The target is an ArsR/SmtB family transcription factor from Pseudomonadota.

Target sequence: MNQKEAVSKFDALASELRLDIVKLLVQFGDDGLVAGEISLQLAIPPTNLSFHLKTLTHAGLVYVEQEGRFSALSC

Starting nanobody, numbered sequentially along the chain: QVQLQESGGGLVQAGGSLRLTCALSERAASLPFHGWFRQPPGKEREFVASLVWVVDKAHYTDSVKGRFTISRDNAENTLYLQMNSLKTEDTAVYYCAAARRNLGFGAEYYDYWGQGTQVTVSS

Computed backbone of the complex, before any changes:
Amino acid sequence: MNQKEAVSKFDALASELRLDIVKLLVQFGDDGLVAGEISLQLAIPPTNLSFHLKTLTHAGLVYVEQEGRFSALSC
Amino acid sequence: QVQLQESGGGLVQAGGSLRLTCALSERAASLPFHGWFRQPPGKEREFVASLVWVVDKAHYTDSVKGRFTISRDNAENTLYLQMNSLKTEDTAVYYCAAARRNLGFGAEYYDYWGQGTQVTVSS
């Protein structure tokens, strides 16, 4: 991992909300969660959550895997 | 073993307070979702409160907001329900519960249950 990638990851975690998302996902390991589970449990409106997940995914901290009609999010 | 055990129920006058305690086994404490439910006489078990303990996020049914507080002592593996300003409508058997996954607040989303503790609120 180069310095640009490392800085991007630290920038993505400089948010209490994004840190909470990551903490929750760590509990689920490779099984992950769907966005609806995260939105419900953290009480984050879906549109706000979508922006935060894009930030985390772009930084490579969260992975998206298609499971039928739903996308699973995991660290 | 995933084990939960409630205590602290009893008889209390309306307007009074009680603190319910749920002892969590280590396996129960490791689960991410915990909650309190109640079963009033002749009714189905209903949601009271839930906690996502790793991020300290709590949810409450509307009828208990401002009166009840869910919390957890992580060092003692103990879940609490502080019940203030009690009403006769709060009379029920109270259950603590835990889940590995949770897509909603209903009892069907919880996998592990205590045996219950009776709370009776007299007028």

All structures and binding effects described here are computed predictions, not measurements.

What happens with tyrosine in place of Phe33, in the nanobody's CDR1 loop? Predicted affinity increases sharply. Phenylalanine rests against the target's Phe28 and Gln41, and tyrosine keeps both contacts while adding a hydrogen bond to target Glu37. Its hydroxyl seems worth more than what is lost: the nanobody's Arg101 gives up a salt bridge to that glutamate, and its Asn102 a hydrogen bond to target Gln41. Tyr33 is carried forward.

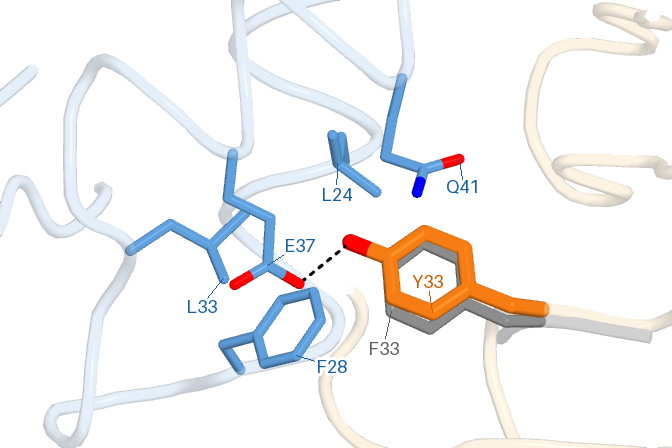
Tyrosine (orange) in place of Phe33 (gray), with target residues including Phe28, Glu37 and Gln41 in blue. Dashes in these pictures mark polar contacts in a single prediction; the text goes by what most predictions agree on, which may be fewer bonds.

How does this design fare with histidine in place of Tyr33, leucine in place of Val54, tyrosine in place of Lys57 and arginine in place of Phe105? Computed binding goes down steeply. The original residues span all three binding loops and touch, among others, the target's Leu24, Phe28, Leu40 and Leu42. Hydrophobic packing may suffer, but the mutant cannot be placed reliably enough to tell.

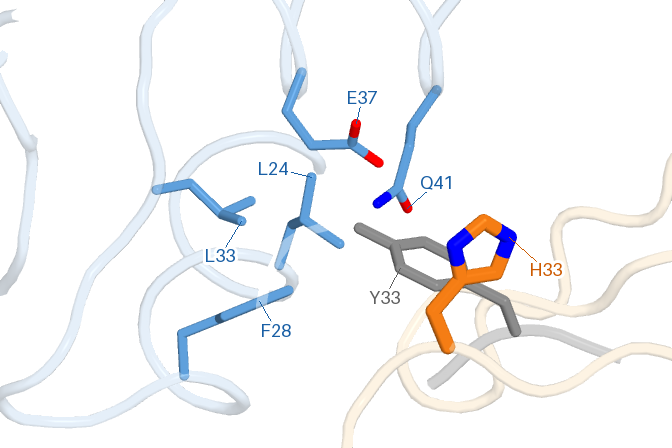
Histidine in place of Tyr33, with target Phe28, Glu37 and Gln41.

Does glycine in place of Ser30, in CDR1, make a difference? Predicted affinity is essentially unchanged. Serine only grazes target Gln27 and glycine makes no lasting contact, so there appears to be little to lose. Serine stays.

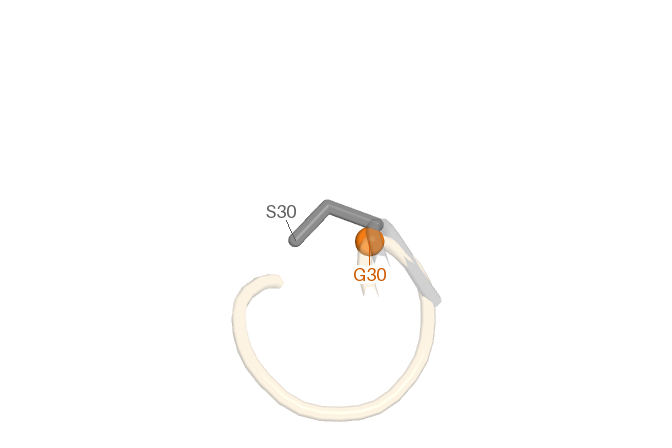
Glycine in place of Ser30, with no target residue near enough to show.

What about arginine in place of Lys57, serine in place of Arg100 and tyrosine in place of Phe105? Predicted affinity decreases greatly. In CDR2, Arg57 still leans on target Leu42, adding a hydrogen bond to its backbone and a salt bridge to target Asp20. In CDR3, position 100 remains marginal and Tyr105 keeps the contact with target Leu40. These contacts do not explain the drop.

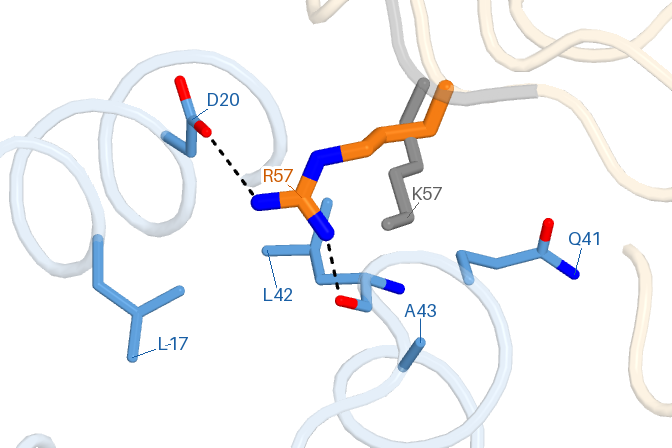
Arginine in place of Lys57, with target Asp20, Gln41 and Leu42.

What does leucine in place of Arg101 do in CDR3? Computed binding goes down a long way, and no dependable pose emerges. Arginine lies against target Phe28 and hydrogen bonds to the backbone of target Gly32. Leucine is shorter and its side chain cannot form that bond, which suggests that this site needs reach and a polar tip.

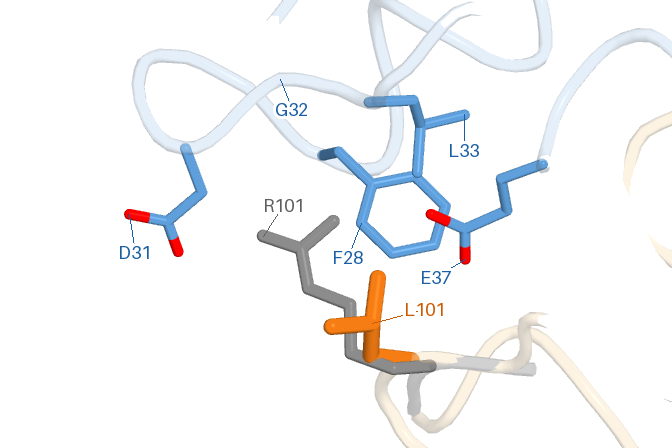
Leucine in place of Arg101, with target Phe28, Asp31 and Gly32.

What follows from phenylalanine in place of Tyr33, alanine in place of Asn102 and arginine in place of Leu103? Predicted affinity increases. Where leucine simply touched target Glu37, Arg103 adds a salt bridge, perhaps compensating for the lost tyrosine hydrogen bond. Phe33 picks up target Leu24, and Ala102 keeps a backbone hydrogen bond to target Gln41, although the nanobody's Arg101 loses its contacts. No one substitution can take the credit, and all three enter the best design so far.

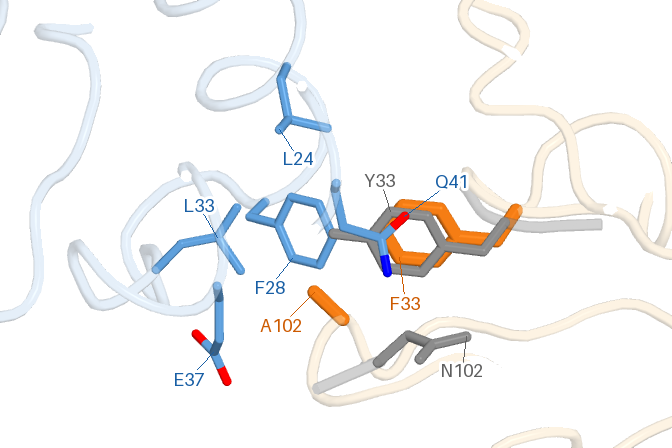
Phenylalanine in place of Tyr33 and alanine in place of Asn102, with target Leu24, Phe28, Glu37 and Gln41.

How about glutamine in place of Phe33, arginine in place of Trp53, and tyrosine in place of both His59 and Arg103? There is a large decrease in predicted affinity. The mutant gives up the ring against target Phe28, the charge paired with target Glu37 and the histidine bonded to the backbone of target Gln41. Any of these could matter, but its modelled position is too uncertain to say which.

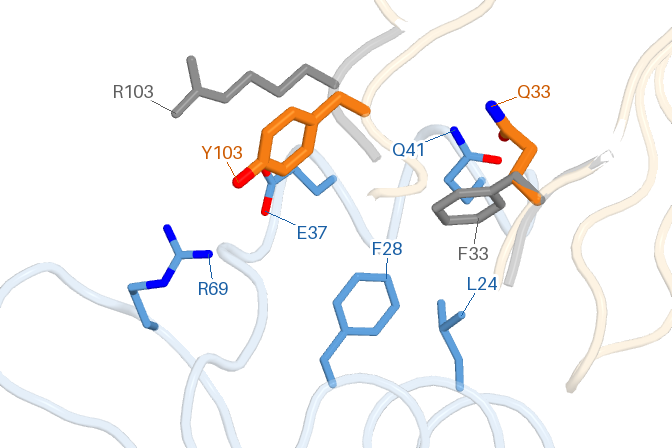
Tyrosine in place of Arg103 and glutamine in place of Phe33, overlaid on the earlier design's pose, with target Phe28, Glu37 and Gln41.

What comes of isoleucine in place of Val52, proline in place of Ala58 and phenylalanine in place of Tyr110? Computed binding goes down markedly. Ile52 keeps target Gln41 and reaches target Leu24, but the nanobody's Phe33 loses that leucine and target Phe28. The nanobody's Arg101 also ends up near the like charge of target Arg69. Positions 58 and 110 make no regular contact, though proline might distort CDR2.

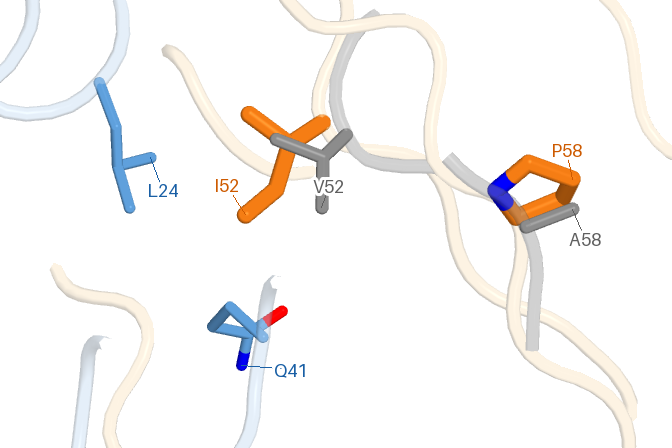
Isoleucine in place of Val52 and proline in place of Ala58, with target Leu24 and Gln41.

What is the effect of tyrosine in place of both Phe33 and Arg100, valine in place of Ala99 and glutamine in place of Gly104? Computed binding goes up. Tyr33 restores the hydrogen bond to target Glu37. Position 100 trades a bond to the backbone of target Gln27 for packing against target Phe28 and a hydrogen bond to target Asp31, and the nanobody's Arg101 regains its contacts. Val99 and Gln104 hardly engage the target, so the tyrosines are plausible, though unproven, contributors. This becomes the best design so far.

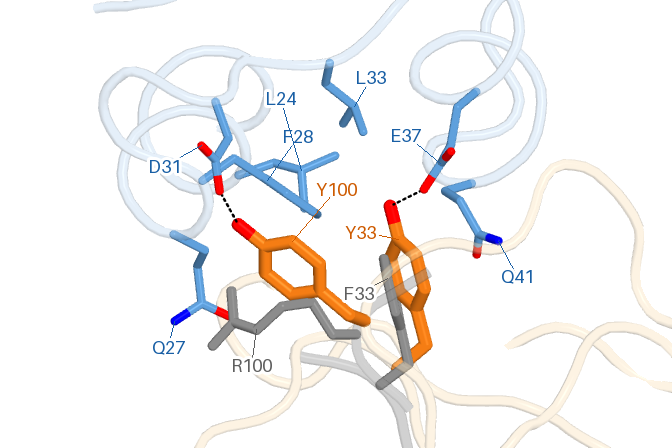
Tyrosine in place of Phe33 and Arg100, with target Phe28, Asp31 and Glu37.

Where do phenylalanine in place of Tyr33, lysine in place of Ala102 and glycine in place of Gln104 lead? Predicted affinity decreases. Lys102 engages target Gln41 more closely, but positions 33 and 102 both stop hydrogen bonding to target Glu37, and the nanobody's His59 releases the backbone of target Gln41. Those losses probably outweigh the gain.

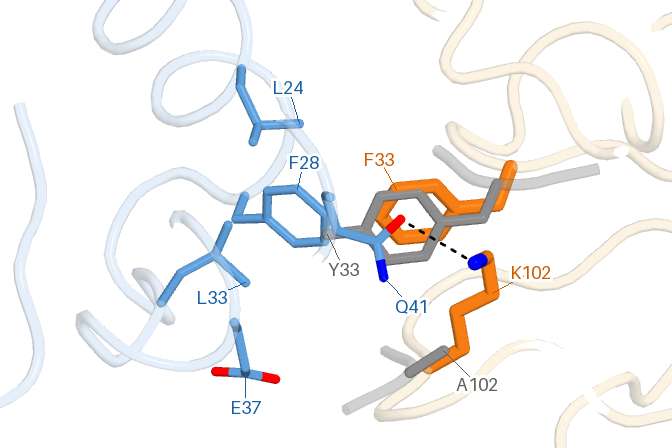
Phenylalanine in place of Tyr33 and lysine in place of Ala102, with target Phe28, Glu37 and Gln41.

What if the nanobody has phenylalanine in place of Trp53, aspartate in place of Tyr100, glutamate in place of Arg101 and arginine in place of Phe105? Computed binding goes down sharply. Tyr100 and Arg101 both touched target Phe28 and hydrogen bonded to target Asp31. Acidic replacements could be repelled by that aspartate, although there is no trustworthy pose to confirm it.

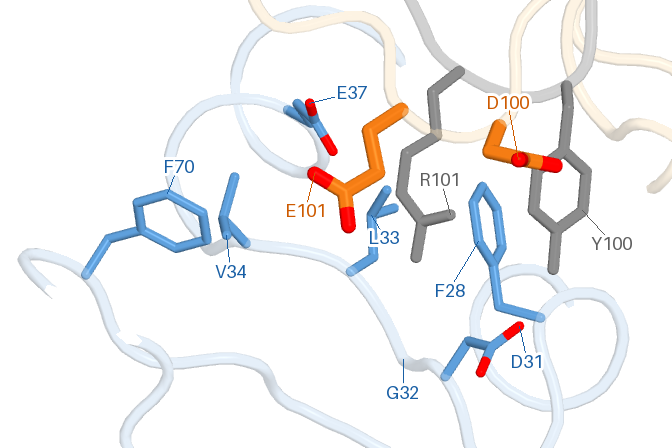
Glutamate in place of Arg101 and aspartate in place of Tyr100, with target Phe28, Asp31 and Glu37.

How does a mutant with arginine in place of both Lys57 and Tyr100, and valine in place of Ala102, compare? Predicted affinity decreases substantially. The arginines form salt bridges to the target's Asp20 and Asp31, while position 102 loses its backbone hydrogen bond to target Gln41. Branched valine may fit the loop poorly, but the contacts leave the size of the drop unexplained.

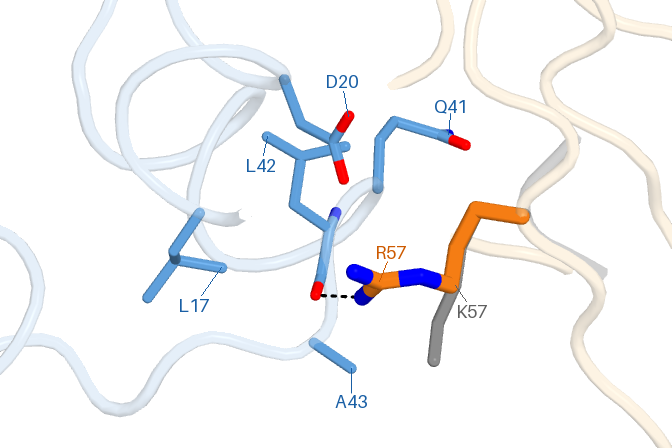
Arginine in place of Lys57, with target Asp20, Leu42 and Ala43.

And with arginine in place of both Ser30 and Tyr100, phenylalanine in place of Tyr33 and glycine in place of Ala102? Computed binding goes down. Arg30 only brushes target Gln27. The nanobody's Arg100 and Arg101 form salt bridges to the target's Asp31 and Glu37, but these apparently fail to offset the hydrogen bonds to that glutamate lost at positions 33 and 102.

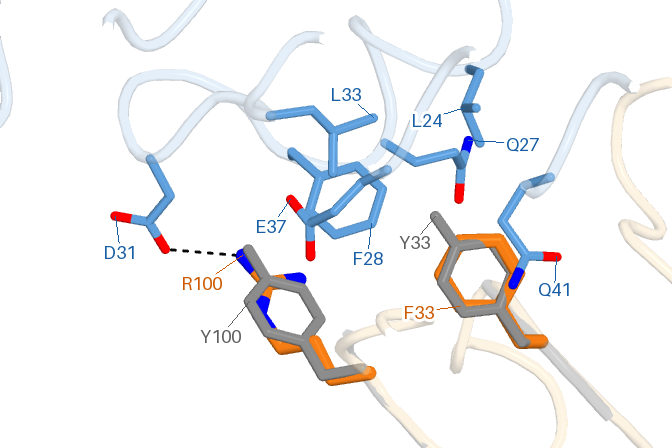
Phenylalanine in place of Tyr33 and arginine in place of Tyr100, with target Phe28, Asp31 and Glu37.

What do arginine in place of Ser30, glutamine in place of His59 and isoleucine in place of Phe105 bring? The result is a decrease in predicted affinity. Gln59 keeps the bond to the backbone of target Gln41 and also reaches the target's Leu40 and Ala43, so the contacts offer no clear cause. Ile105 still touches target Leu40, though it may cover it less well than a ring does.

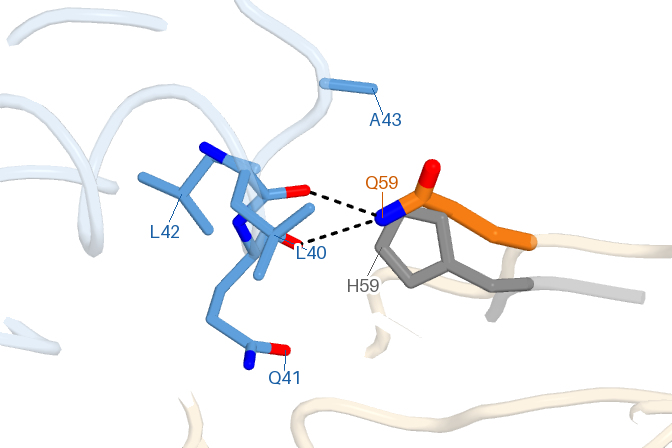
Glutamine in place of His59, with target Leu40, Gln41 and Ala43.

Does glycine in place of Ser30 matter in the present background? Computed binding holds about level. Either residue merely skims target Gln27, consistent with a peripheral position, and serine is retained.

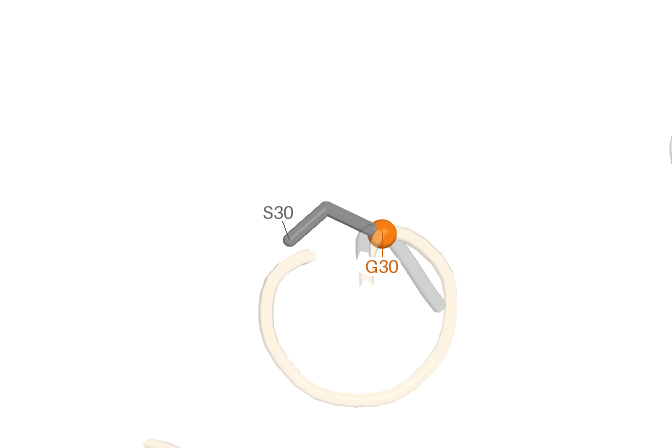
Glycine in place of Ser30, with no target residue within drawing range.

What happens with tryptophan in place of Tyr33? Predicted affinity decreases steeply. The larger ring lies against the target's Leu24, Phe28 and Gln41 and hydrogen bonds to the last, but drops the bond to target Glu37. The nanobody's Ala102 loses its bond to that glutamate too, and its Arg101 lets go of target Gly32. The extra bulk seems to rearrange this network, and new salt bridges from CDR3 to target Glu37 do not rescue it.

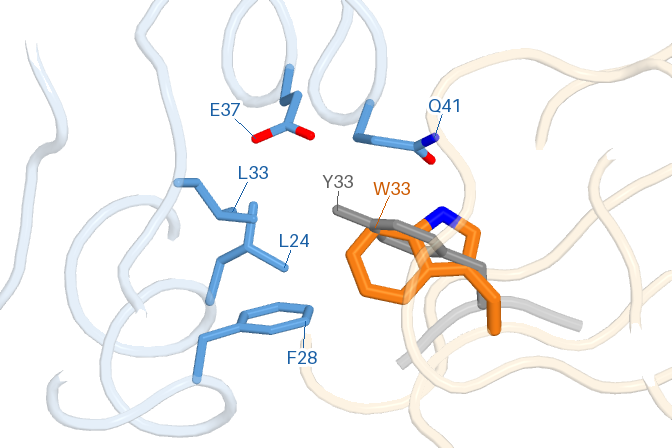
Tryptophan in place of Tyr33, with target Leu24, Phe28, Glu37 and Gln41.

The best design overall differs from the start by carrying Tyr33, Val99, Tyr100, Ala102, Arg103 and Gln104. Its predicted affinity is far higher, and its interface is modelled with confidence.

Final nanobody: QVQLQESGGGLVQAGGSLRLTCALSERAASLPYHGWFRQPPGKEREFVASLVWVVDKAHYTDSVKGRFTISRDNAENTLYLQMNSLKTEDTAVYYCAAVYRARQFGAEYYDYWGQGTQVTVSS

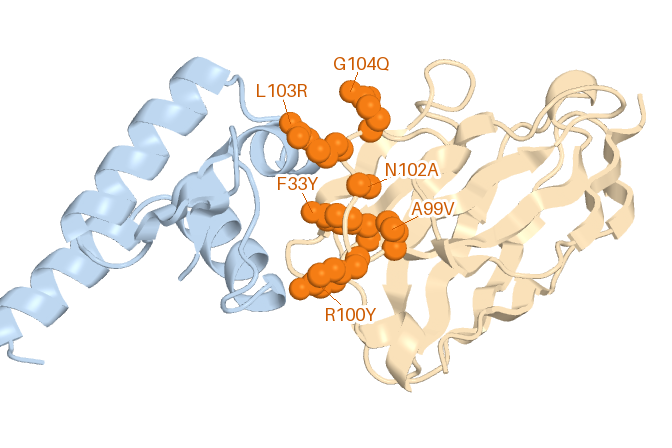
The final complex, with the target pale blue, the nanobody pale orange and the side chains that differ from the start as orange spheres.

The predictions favor a binder that packs around the target's Phe28 while hydrogen bonding to its Asp31, Glu37 and Gln41. Tyrosine combines both roles at nanobody positions 33 and 100. The evidence is clearest at 33, where it beats phenylalanine and tryptophan in direct comparisons. Position 101 favors arginine, whose long side chain reaches the target's backbone. Position 102 bonds through its own backbone, and alanine appears sufficient there.

Around this core, the favored nanobody keeps Pro32 against target Phe28, small hydrophobic valines at 52, 54 and 55, Lys57 against target Leu42, His59 at the backbone of target Gln41 and the aromatic Phe105 on target Leu40. The predictions argue against tryptophan at nanobody position 33 and leucine at 101. Acids at 100 and 101, arginine at 57 and replacements for Phe105 also look unfavorable, though they appear only in combinations. Several mutants gain salt bridges while computed binding goes down, so extra charge pairs alone are a poor guide to this target.